# Fitting a minibinder to the surface of a GNAT acetyltransferase

The surface this binder covers belongs to a GNAT family N-acetyltransferase from Bacillales. It runs from the charged and polar residues around the target's first strand, past a helix end with exposed backbone, to a patch built around a leucine and a tyrosine.

The target sequence: MIRQFEVNDIDAVQQMNAAEGWDNLVVRHEQTLAAWLNSESYVFIEDEQVVGCARAITDGHVSLYLCELITHRNYRGRGIAKALIEHIHQLYPTTRMELLATNDSKGYYGKSFRPFYGFRRTFGE

The starting minibinder, 66 residues long: NSRAPLEDAFLRMRVERFIRDLLETRGGRLSDEEIVERVLERFAQYAGNPFFRAEVEALLREVKAE

Computed backbone of the complex, before any changes:
């Protein structure tokens, strides 16, 4: 069902990144793989396929940032994203789980997360 | 780097958790050598450290002795 990410899962992860239109992750394959290997990274397996994935970064104690959470479009509405969130937070129950929602996803996260105010800056701005 | 990576408690916990996950999800079809190789692949940034493999082997033995 849920297991940790392994190197051979990267192609399935990148296919889901491409389907979301996250082409910068797809183009920068080596950087994306390095990020997944250096994060708390999990996959959801159904029908012998990776049909969901999540990547989080954490200190293990206070802060956890959920960087990516993707469900295969044909497997949405089955609680896969919720299961991945709960699995990861359960490993680090003392942390705050924080994320950046899109306009399309903010309704989903608003059901179980408190909104907060954040800023983003790219290097060189 | 001369330091053994699994002296870091957080990294040790993460590696141990990965080993336990492999044992639960991939079953008894993985040899100890195959488990170690998968750990080195998953934690590739430490694979070049001269102590890491031996630390992983020792940790795997501890987990299996439970």
């Amino acid at each position: 069902m849920i297991r940790q990410f392994e190197v051979n899962d990267i192609d399935a992860v990148q296919q889901m990144n491409a389907a979301e239109g996250w082409d910068n992750l797809v183009v920068r394959h080596e950087q994306t793989l390095a990020a997944w290997l250096n994060s708390e990274s999990y996959v959801f397996i159904e029908d012998e396929q990776v049909v969901g994935c999540a990547r989080a970064i954490t200190d293990g104690h206070v802060s956890l940032y959920l960087c990516e959470l993707i469900t295969h479009r044909n497997y949405r509405g089955r609680g896969i994203a919720k299961a991945l969130i709960e699995h990861i937070h359960q490993l680090y129950p003392t942390t705050r789980m924080e994320l950046l929602a899109t306009n399309d996803s903010k309704g989903y996260y608003g059901k179980s997360f408190r909104p907060f105010y954040g800023f983003r800056r790219t290097f060189g701005e | 780097n001369s330091r053994a990576p699994l002296e870091d408690a957080f990294l040790r916990m993460r590696v141990e958790r990965f080993i336990r996950d492999l044992l639960e999800t991939r079953g008894g079809r993985l040899s100890d050598e195959e488990i170690v190789e998968r750990v080195l692949e998953r934690f590739a940034q430490y694979a070049g450290n001269p102590f890491f493999r031996a630390e992983v082997e020792a940790l795997l033995r501890e987990v299996k002795a439970e």

The binder's first helix supplies most of the contacts, with help from its second helix and the following loop. All structures and binding outcomes here are computer predictions, not measurements. Each candidate is built on the current lead, initially the starting design, and mutations always refer to the binder.

## 1. Leu22Lys

Leu22, in the first helix, only grazes target Glu6. With Leu22Lys, predicted binding is essentially unchanged, and the lead stays. The lysine gains a salt bridge to target Glu6 and a hydrogen bond to the target's Gln4 backbone, but repulsion from nearby target Arg3 may offset them.

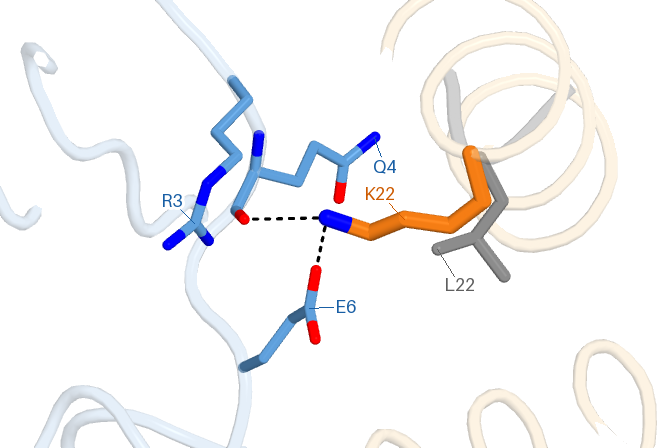
Leu22Lys beside target Arg3, Gln4 and Glu6, with the old side chain gray, the new one orange and target residues blue. Throughout, dashed lines are the polar contacts of just the one model drawn; the text counts only contacts that most of the models share.

## 2. Phe10Ser and Arg26Lys

In the first helix, Phe10 rests against target Asp59, Gly60 and Tyr92, while Arg26 touches target Arg3 and forms a salt bridge with Glu6. Predicted affinity is far lower for this candidate, which has no reliable binding pose. Losing the aromatic ring is a plausible cause, though the mutations are not separated.

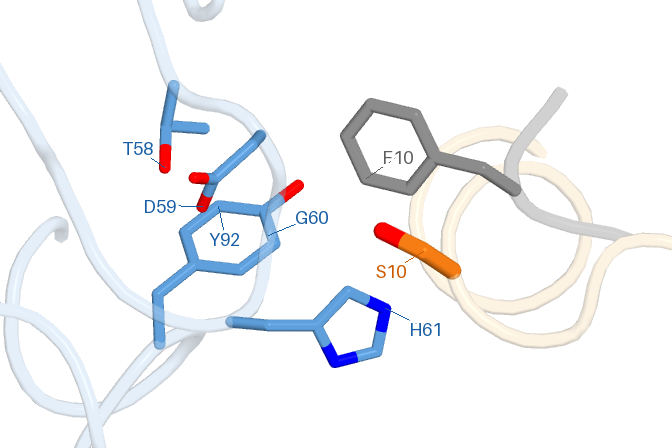
Phe10Ser near target Asp59, Gly60 and Tyr92.

## 3. Arg38Lys

Arg38 reaches from the second helix to form a salt bridge with target Glu6. The Arg38Lys candidate is predicted to bind about as well as the current lead and is not adopted. Lysine preserves the bridge, suggesting that either positive side chain serves.

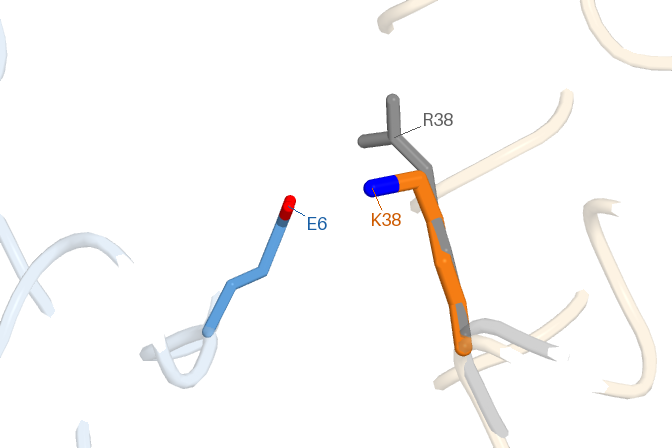
Arg38Lys beside target Glu6.

## 4. Arg14Lys and Gln45Arg

Arg14, in the first helix, pairs with target Glu40, and the loop residue Gln45 hydrogen-bonds to target Asn38. These mutations bring a predicted loss of affinity. The pose is uncertain, so it is only a guess that lysine reaches the glutamate less well than arginine.

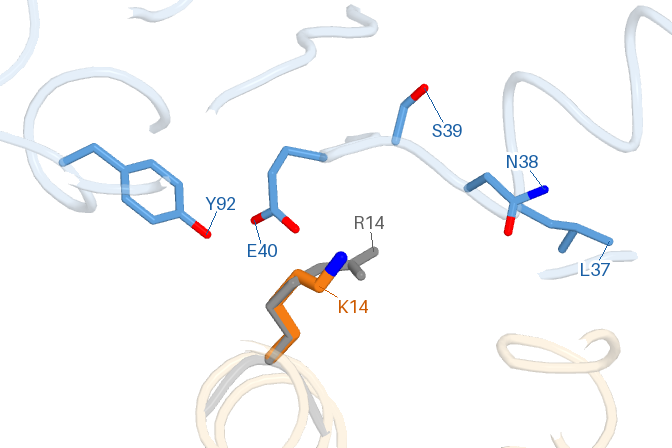
Arg14Lys overlaid on the earlier pose, near target Ser39, Glu40 and Tyr92.

## 5. Phe10Asn and Leu22Met

Phe10 covers the target's Tyr92 patch, while Leu22 brushes target Glu6. The pair is expected to weaken binding greatly, and no dependable pose emerges. A second small polar replacement for Phe10 points toward a need for its broad hydrophobic face, although Leu22Met may contribute.

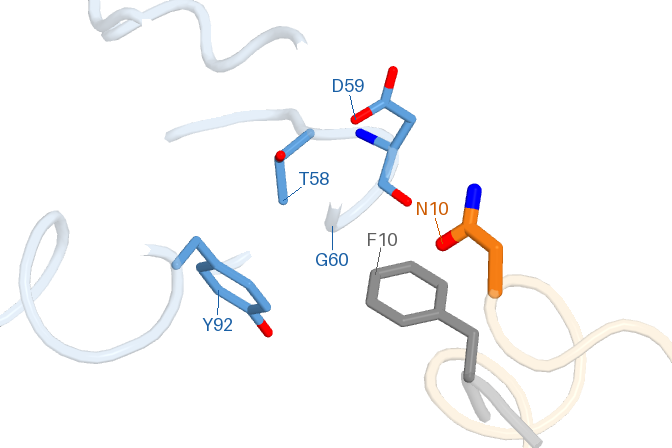
Phe10Asn near target Thr58, Asp59, Gly60 and Tyr92.

## 6. Arg17His and Gln45Ser

Arg17, in the first helix, lies against target Leu91 and hydrogen-bonds with Gln4 and Tyr92; the binder's Gln45 bonds to target Asn38. With both replaced, modelled binding weakens and the pose becomes unclear. The shorter side chains may fall short of their partners.

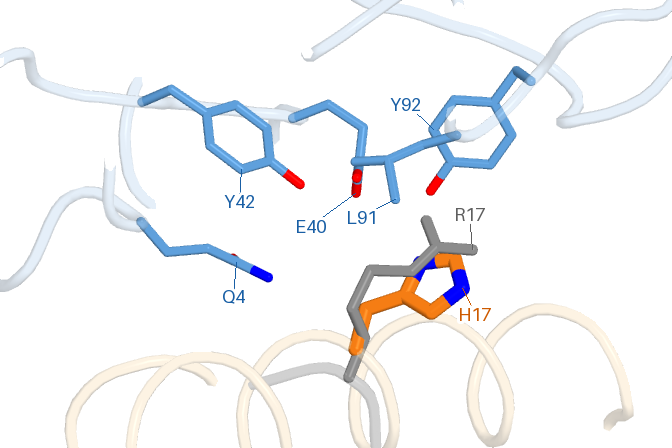
Arg17His near target Gln4, Leu91 and Tyr92.

## 7. Ser2Arg and Arg26Lys

Ser2, in the opening loop, has no lasting target contact, whereas Arg26 meets target Arg3 and Glu6. Computed affinity is lower, with no trustworthy pose. Positive charge alone may be insufficient at position 26, but an effect of Ser2Arg cannot be excluded.

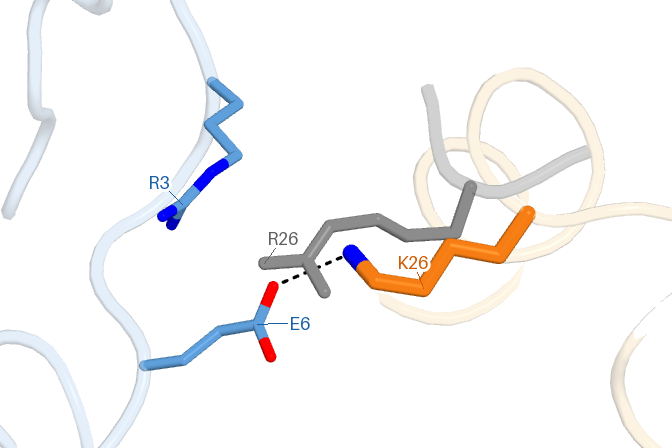
Arg26Lys beside target Arg3 and Glu6.

## 8. Arg26Trp and Arg42Trp

Arg26 pairs with target Glu6. Arg42, in the second helix, hydrogen-bonds to the target backbone at Phe5, Leu37 and Ser39. This candidate is predicted to be a much weaker binder and cannot be placed reliably. Tryptophan cannot reproduce arginine's fan of hydrogen bonds, which makes position 42 a suspect, though bulk at either site could matter.

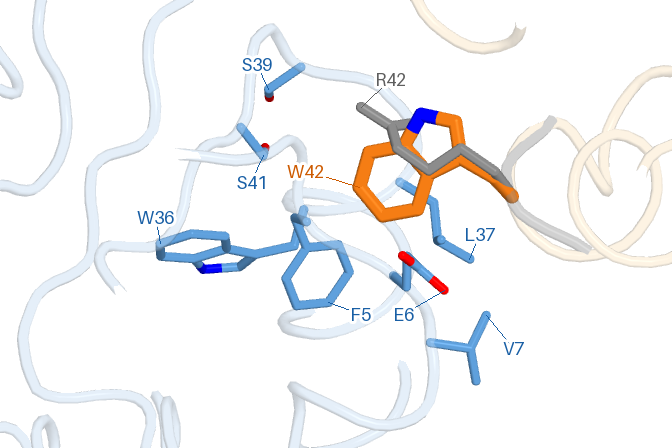
Arg42Trp overlaid on the earlier pose, near target Phe5, Leu37 and Ser39.

## 9. Gln45Tyr

Gln45 hydrogen-bonds to target Asn38. Swapping it for tyrosine gives a predicted affinity loss. The large, rigid ring may fit this loop position poorly, but there is no firm pose to confirm that.

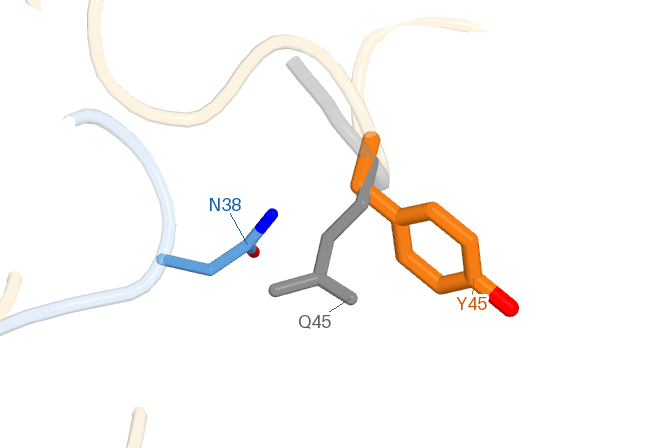
Gln45Tyr beside target Asn38.

## 10. Glu7Ala and Gln45Lys

The loop residue Glu7 makes no consistent target contact, while Gln45 bonds to target Asn38. These mutations are expected to leave binding about as it is, and neither is kept. Lys45 merely skims the asparagine, hinting that the hydrogen bond is dispensable.

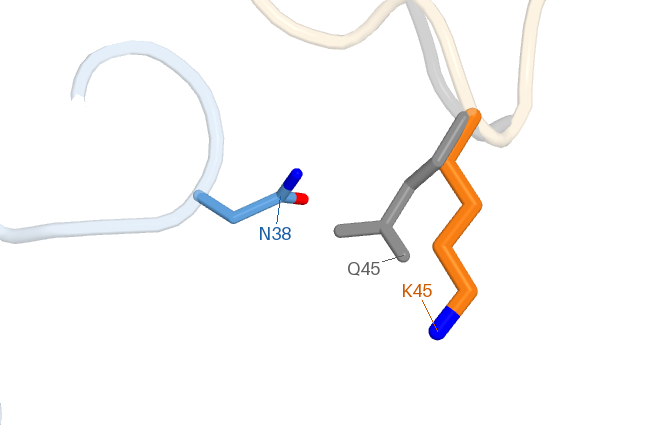
Gln45Lys beside target Asn38.

## 11. Glu41Gln and Ala44Pro

Glu41, in the second helix, lightly touches target Val7 and Leu37, and Ala44 in the binder's loop brushes the same leucine. With both mutated, predicted binding hardly moves, so the lead stays. Proline settles against target Leu37, but the added packing apparently counts for little.

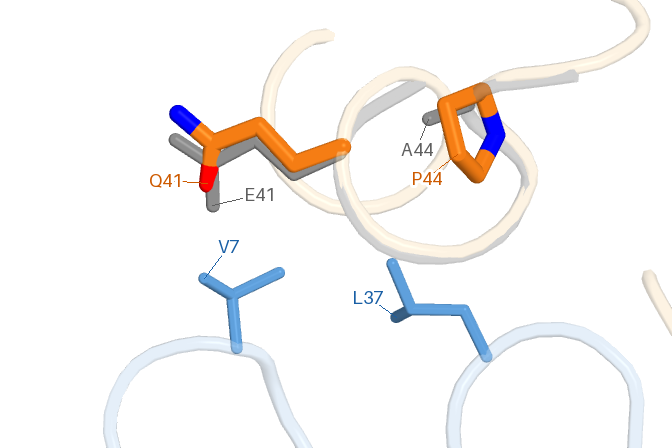
Glu41Gln and Ala44Pro near target Val7 and Leu37.

## 12. Asp21Ala

Asp21, in the first helix, lies against target Arg3 and hydrogen-bonds to the target's Gln4 backbone. Predicted affinity is far lower with alanine, and the pose is unresolved. The likely cost is losing both a hydrogen bond acceptor and a negative charge beside the arginine.

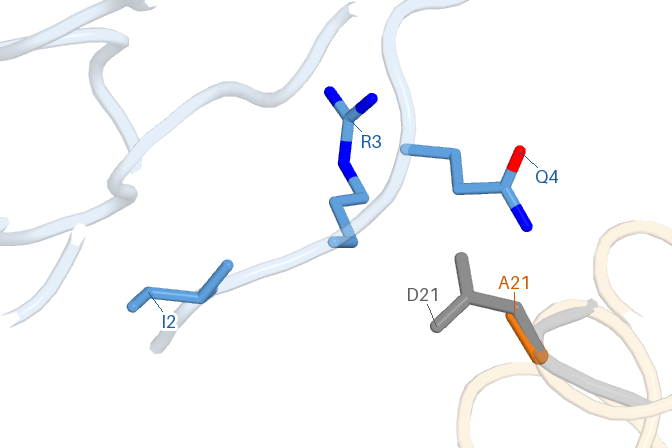
Asp21Ala overlaid on the earlier pose, near target Ile2, Arg3 and Gln4.

## 13. Leu22Lys and Arg38Lys

Leu22 grazes target Glu6, and Arg38 forms a salt bridge with it. This candidate is predicted to be the stronger binder and becomes the current lead.

Both lysines form salt bridges with target Glu6, and Lys22 bonds to the target's Gln4 backbone. The binder's Arg17 trades its bond with target Gln4 for one to the target's Leu91 backbone. Each mutation was neutral alone with much the same contacts, so the contacts do not explain the joint gain.

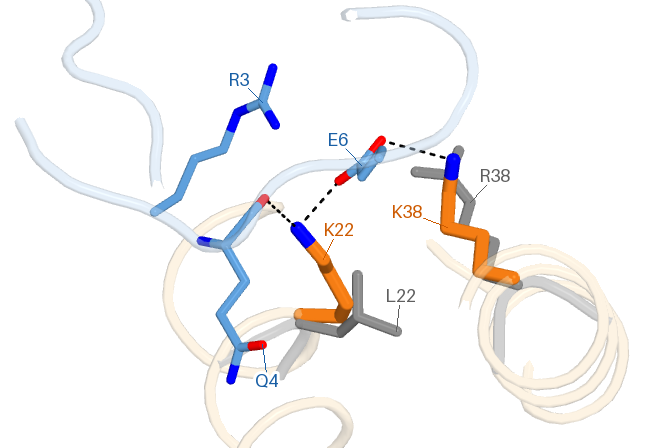
Leu22Lys and Arg38Lys near target Arg3, Gln4 and Glu6.

## 14. Phe18Asn and Asp21Thr

Phe18, in the first helix, leans on target Gln4, while Asp21 touches target Arg3 and bonds to the Gln4 backbone. The result is a large predicted loss, without a settled pose. Given Asp21Ala, removing the aspartate may be enough, leaving Phe18's importance open.

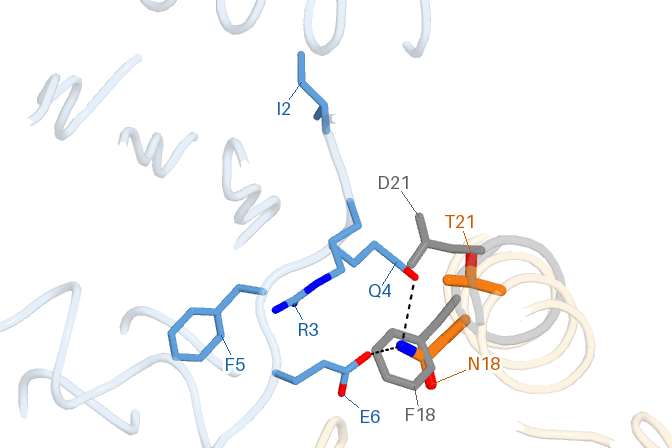
Phe18Asn and Asp21Thr near target Arg3, Gln4 and Glu6.

## 15. Arg26Tyr

Arg26 forms a salt bridge with target Glu6 but sits near the positive target Arg3. Arg26Tyr is expected to improve binding greatly and joins the current lead.

Tyrosine presses against target Glu6 and hydrogen-bonds to it, while the binder's Thr25 loses contact with target Met1 and Arg3. The probable benefit is holding the glutamate without charge repulsion. Lysine would retain that repulsion, and tryptophan lacks tyrosine's hydroxyl.

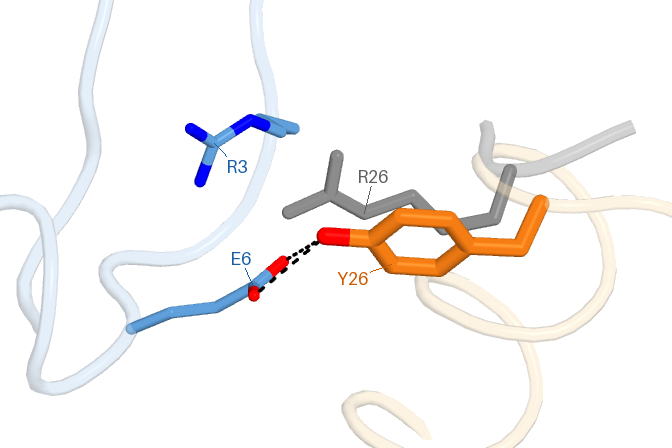
Arg26Tyr beside target Arg3 and Glu6.

## 16. Met13Val and Arg14Asn

In the first helix, Met13 rests on target Tyr92, and Arg14 engages target Glu40 and the Ser39 backbone. With both mutated, modelled binding weakens sharply and no clear pose remains. Both replacements are shorter, and valine suits helices less well, so either could be responsible.

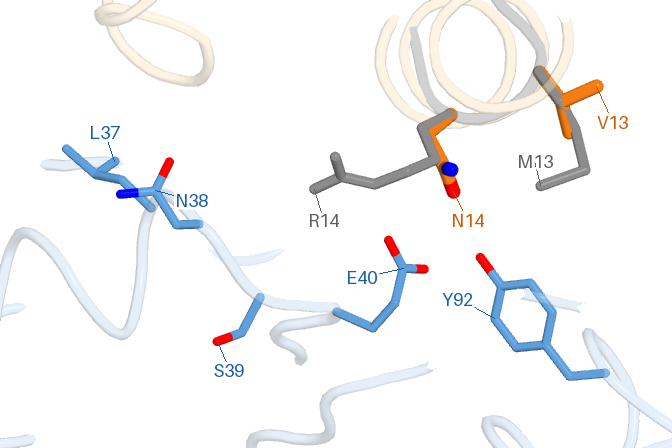
Met13Val and Arg14Asn overlaid on the earlier pose, near target Ser39, Glu40 and Tyr92.

## 17. Ala4Gly and Gln45Ile

Ala4, in the opening loop, has no stable target contact; Gln45 hydrogen-bonds to target Asn38. Predicted affinity is higher, and both mutations are carried forward. Ile45 only brushes the asparagine, while the binder's Lys22 gains packing against target Gln4. These contacts offer no clear explanation, and neither mutation can take sole credit.

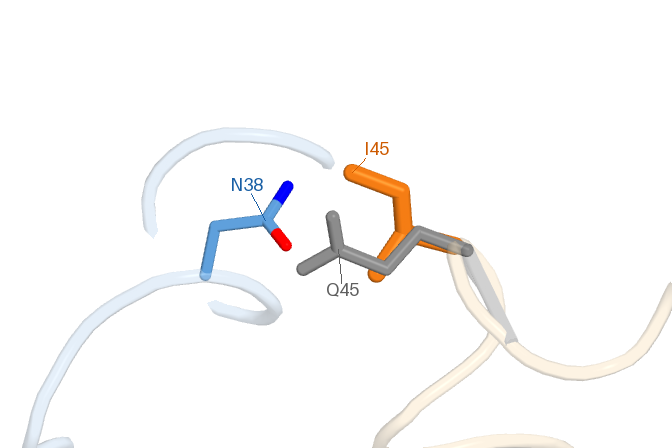
Gln45Ile beside target Asn38.

## 18. Asp21Asn

Asp21 sits against target Arg3 and Gln4, bonding to the latter's backbone. The asparagine candidate is predicted to be a far weaker binder. It keeps those contacts, although the binder's Lys22 loses its packing against target Gln4. Since the two side chains are nearly the same shape, the negative charge is probably what matters.

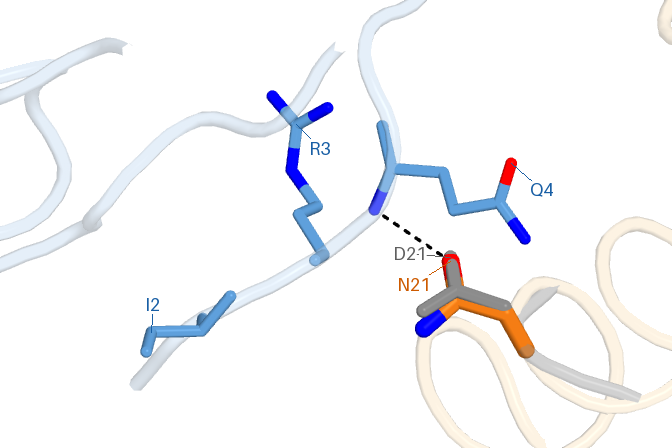
Asp21Asn near target Ile2, Arg3 and Gln4.

## 19. Arg14Asp and Lys22Leu

Arg14 pairs with target Glu40, and Lys22 engages target Gln4 and Glu6. These mutations bring a steep predicted loss, with no convincing pose. Both remove a salt-bridge partner, and Asp14 would probably repel target Glu40 as well.

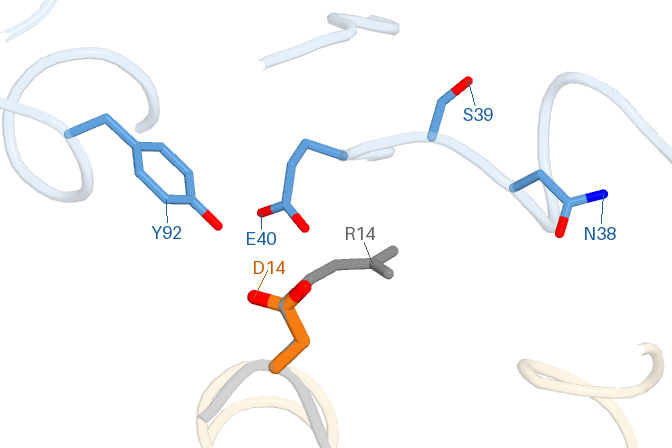
Arg14Asp overlaid on the earlier pose, near target Ser39, Glu40 and Tyr92.

## The resulting design

Candidate 17 is the best overall, carrying Ala4Gly, Leu22Lys, Arg26Tyr, Arg38Lys and Gln45Ile. Its interface is modelled with confidence, and its predicted binding is far better than the starting design's.

Its sequence: NSRGPLEDAFLRMRVERFIRDKLETYGGRLSDEEIVEKVLERFAIYAGNPFFRAEVEALLREVKAE

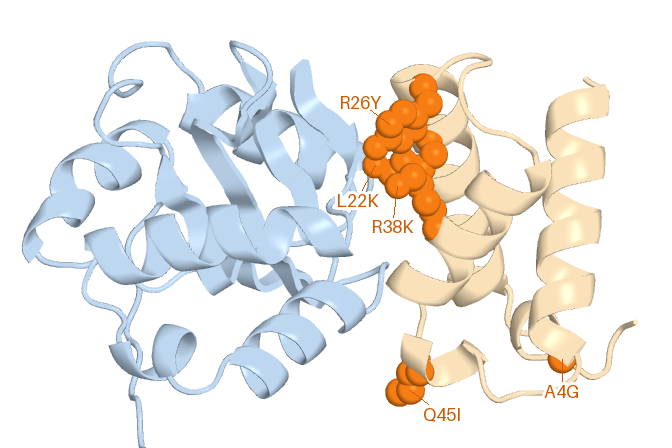
The final complex, with the target pale blue, the binder pale orange and side chains that differ from the start as orange spheres.

## What this target wants

The predictions favor careful placement of charge around target Arg3 and Glu6. The clearest preferences are a negative aspartate at binder position 21 and a neutral, hydrogen-bonding tyrosine at 26. Lysines at 22 and 38, both paired with target Glu6, help when introduced together.

Elsewhere, they favor keeping the binder's hydrophobic Phe10 and Met13 against target Tyr92, and Phe18 against target Gln4. They also favor long arginines: at 14 for target Glu40, at 17 for target Leu91 and Tyr92, and at 42 for exposed target backbone. These positions were changed only in double mutants, so their individual weights are uncertain.

Position 45 appears to tolerate lysine or isoleucine, but not tyrosine. Above all, the predictions argue against neutralizing Asp21, putting small polar residues in place of the contacting phenylalanines, or giving up the arginines at 14, 17 and 42.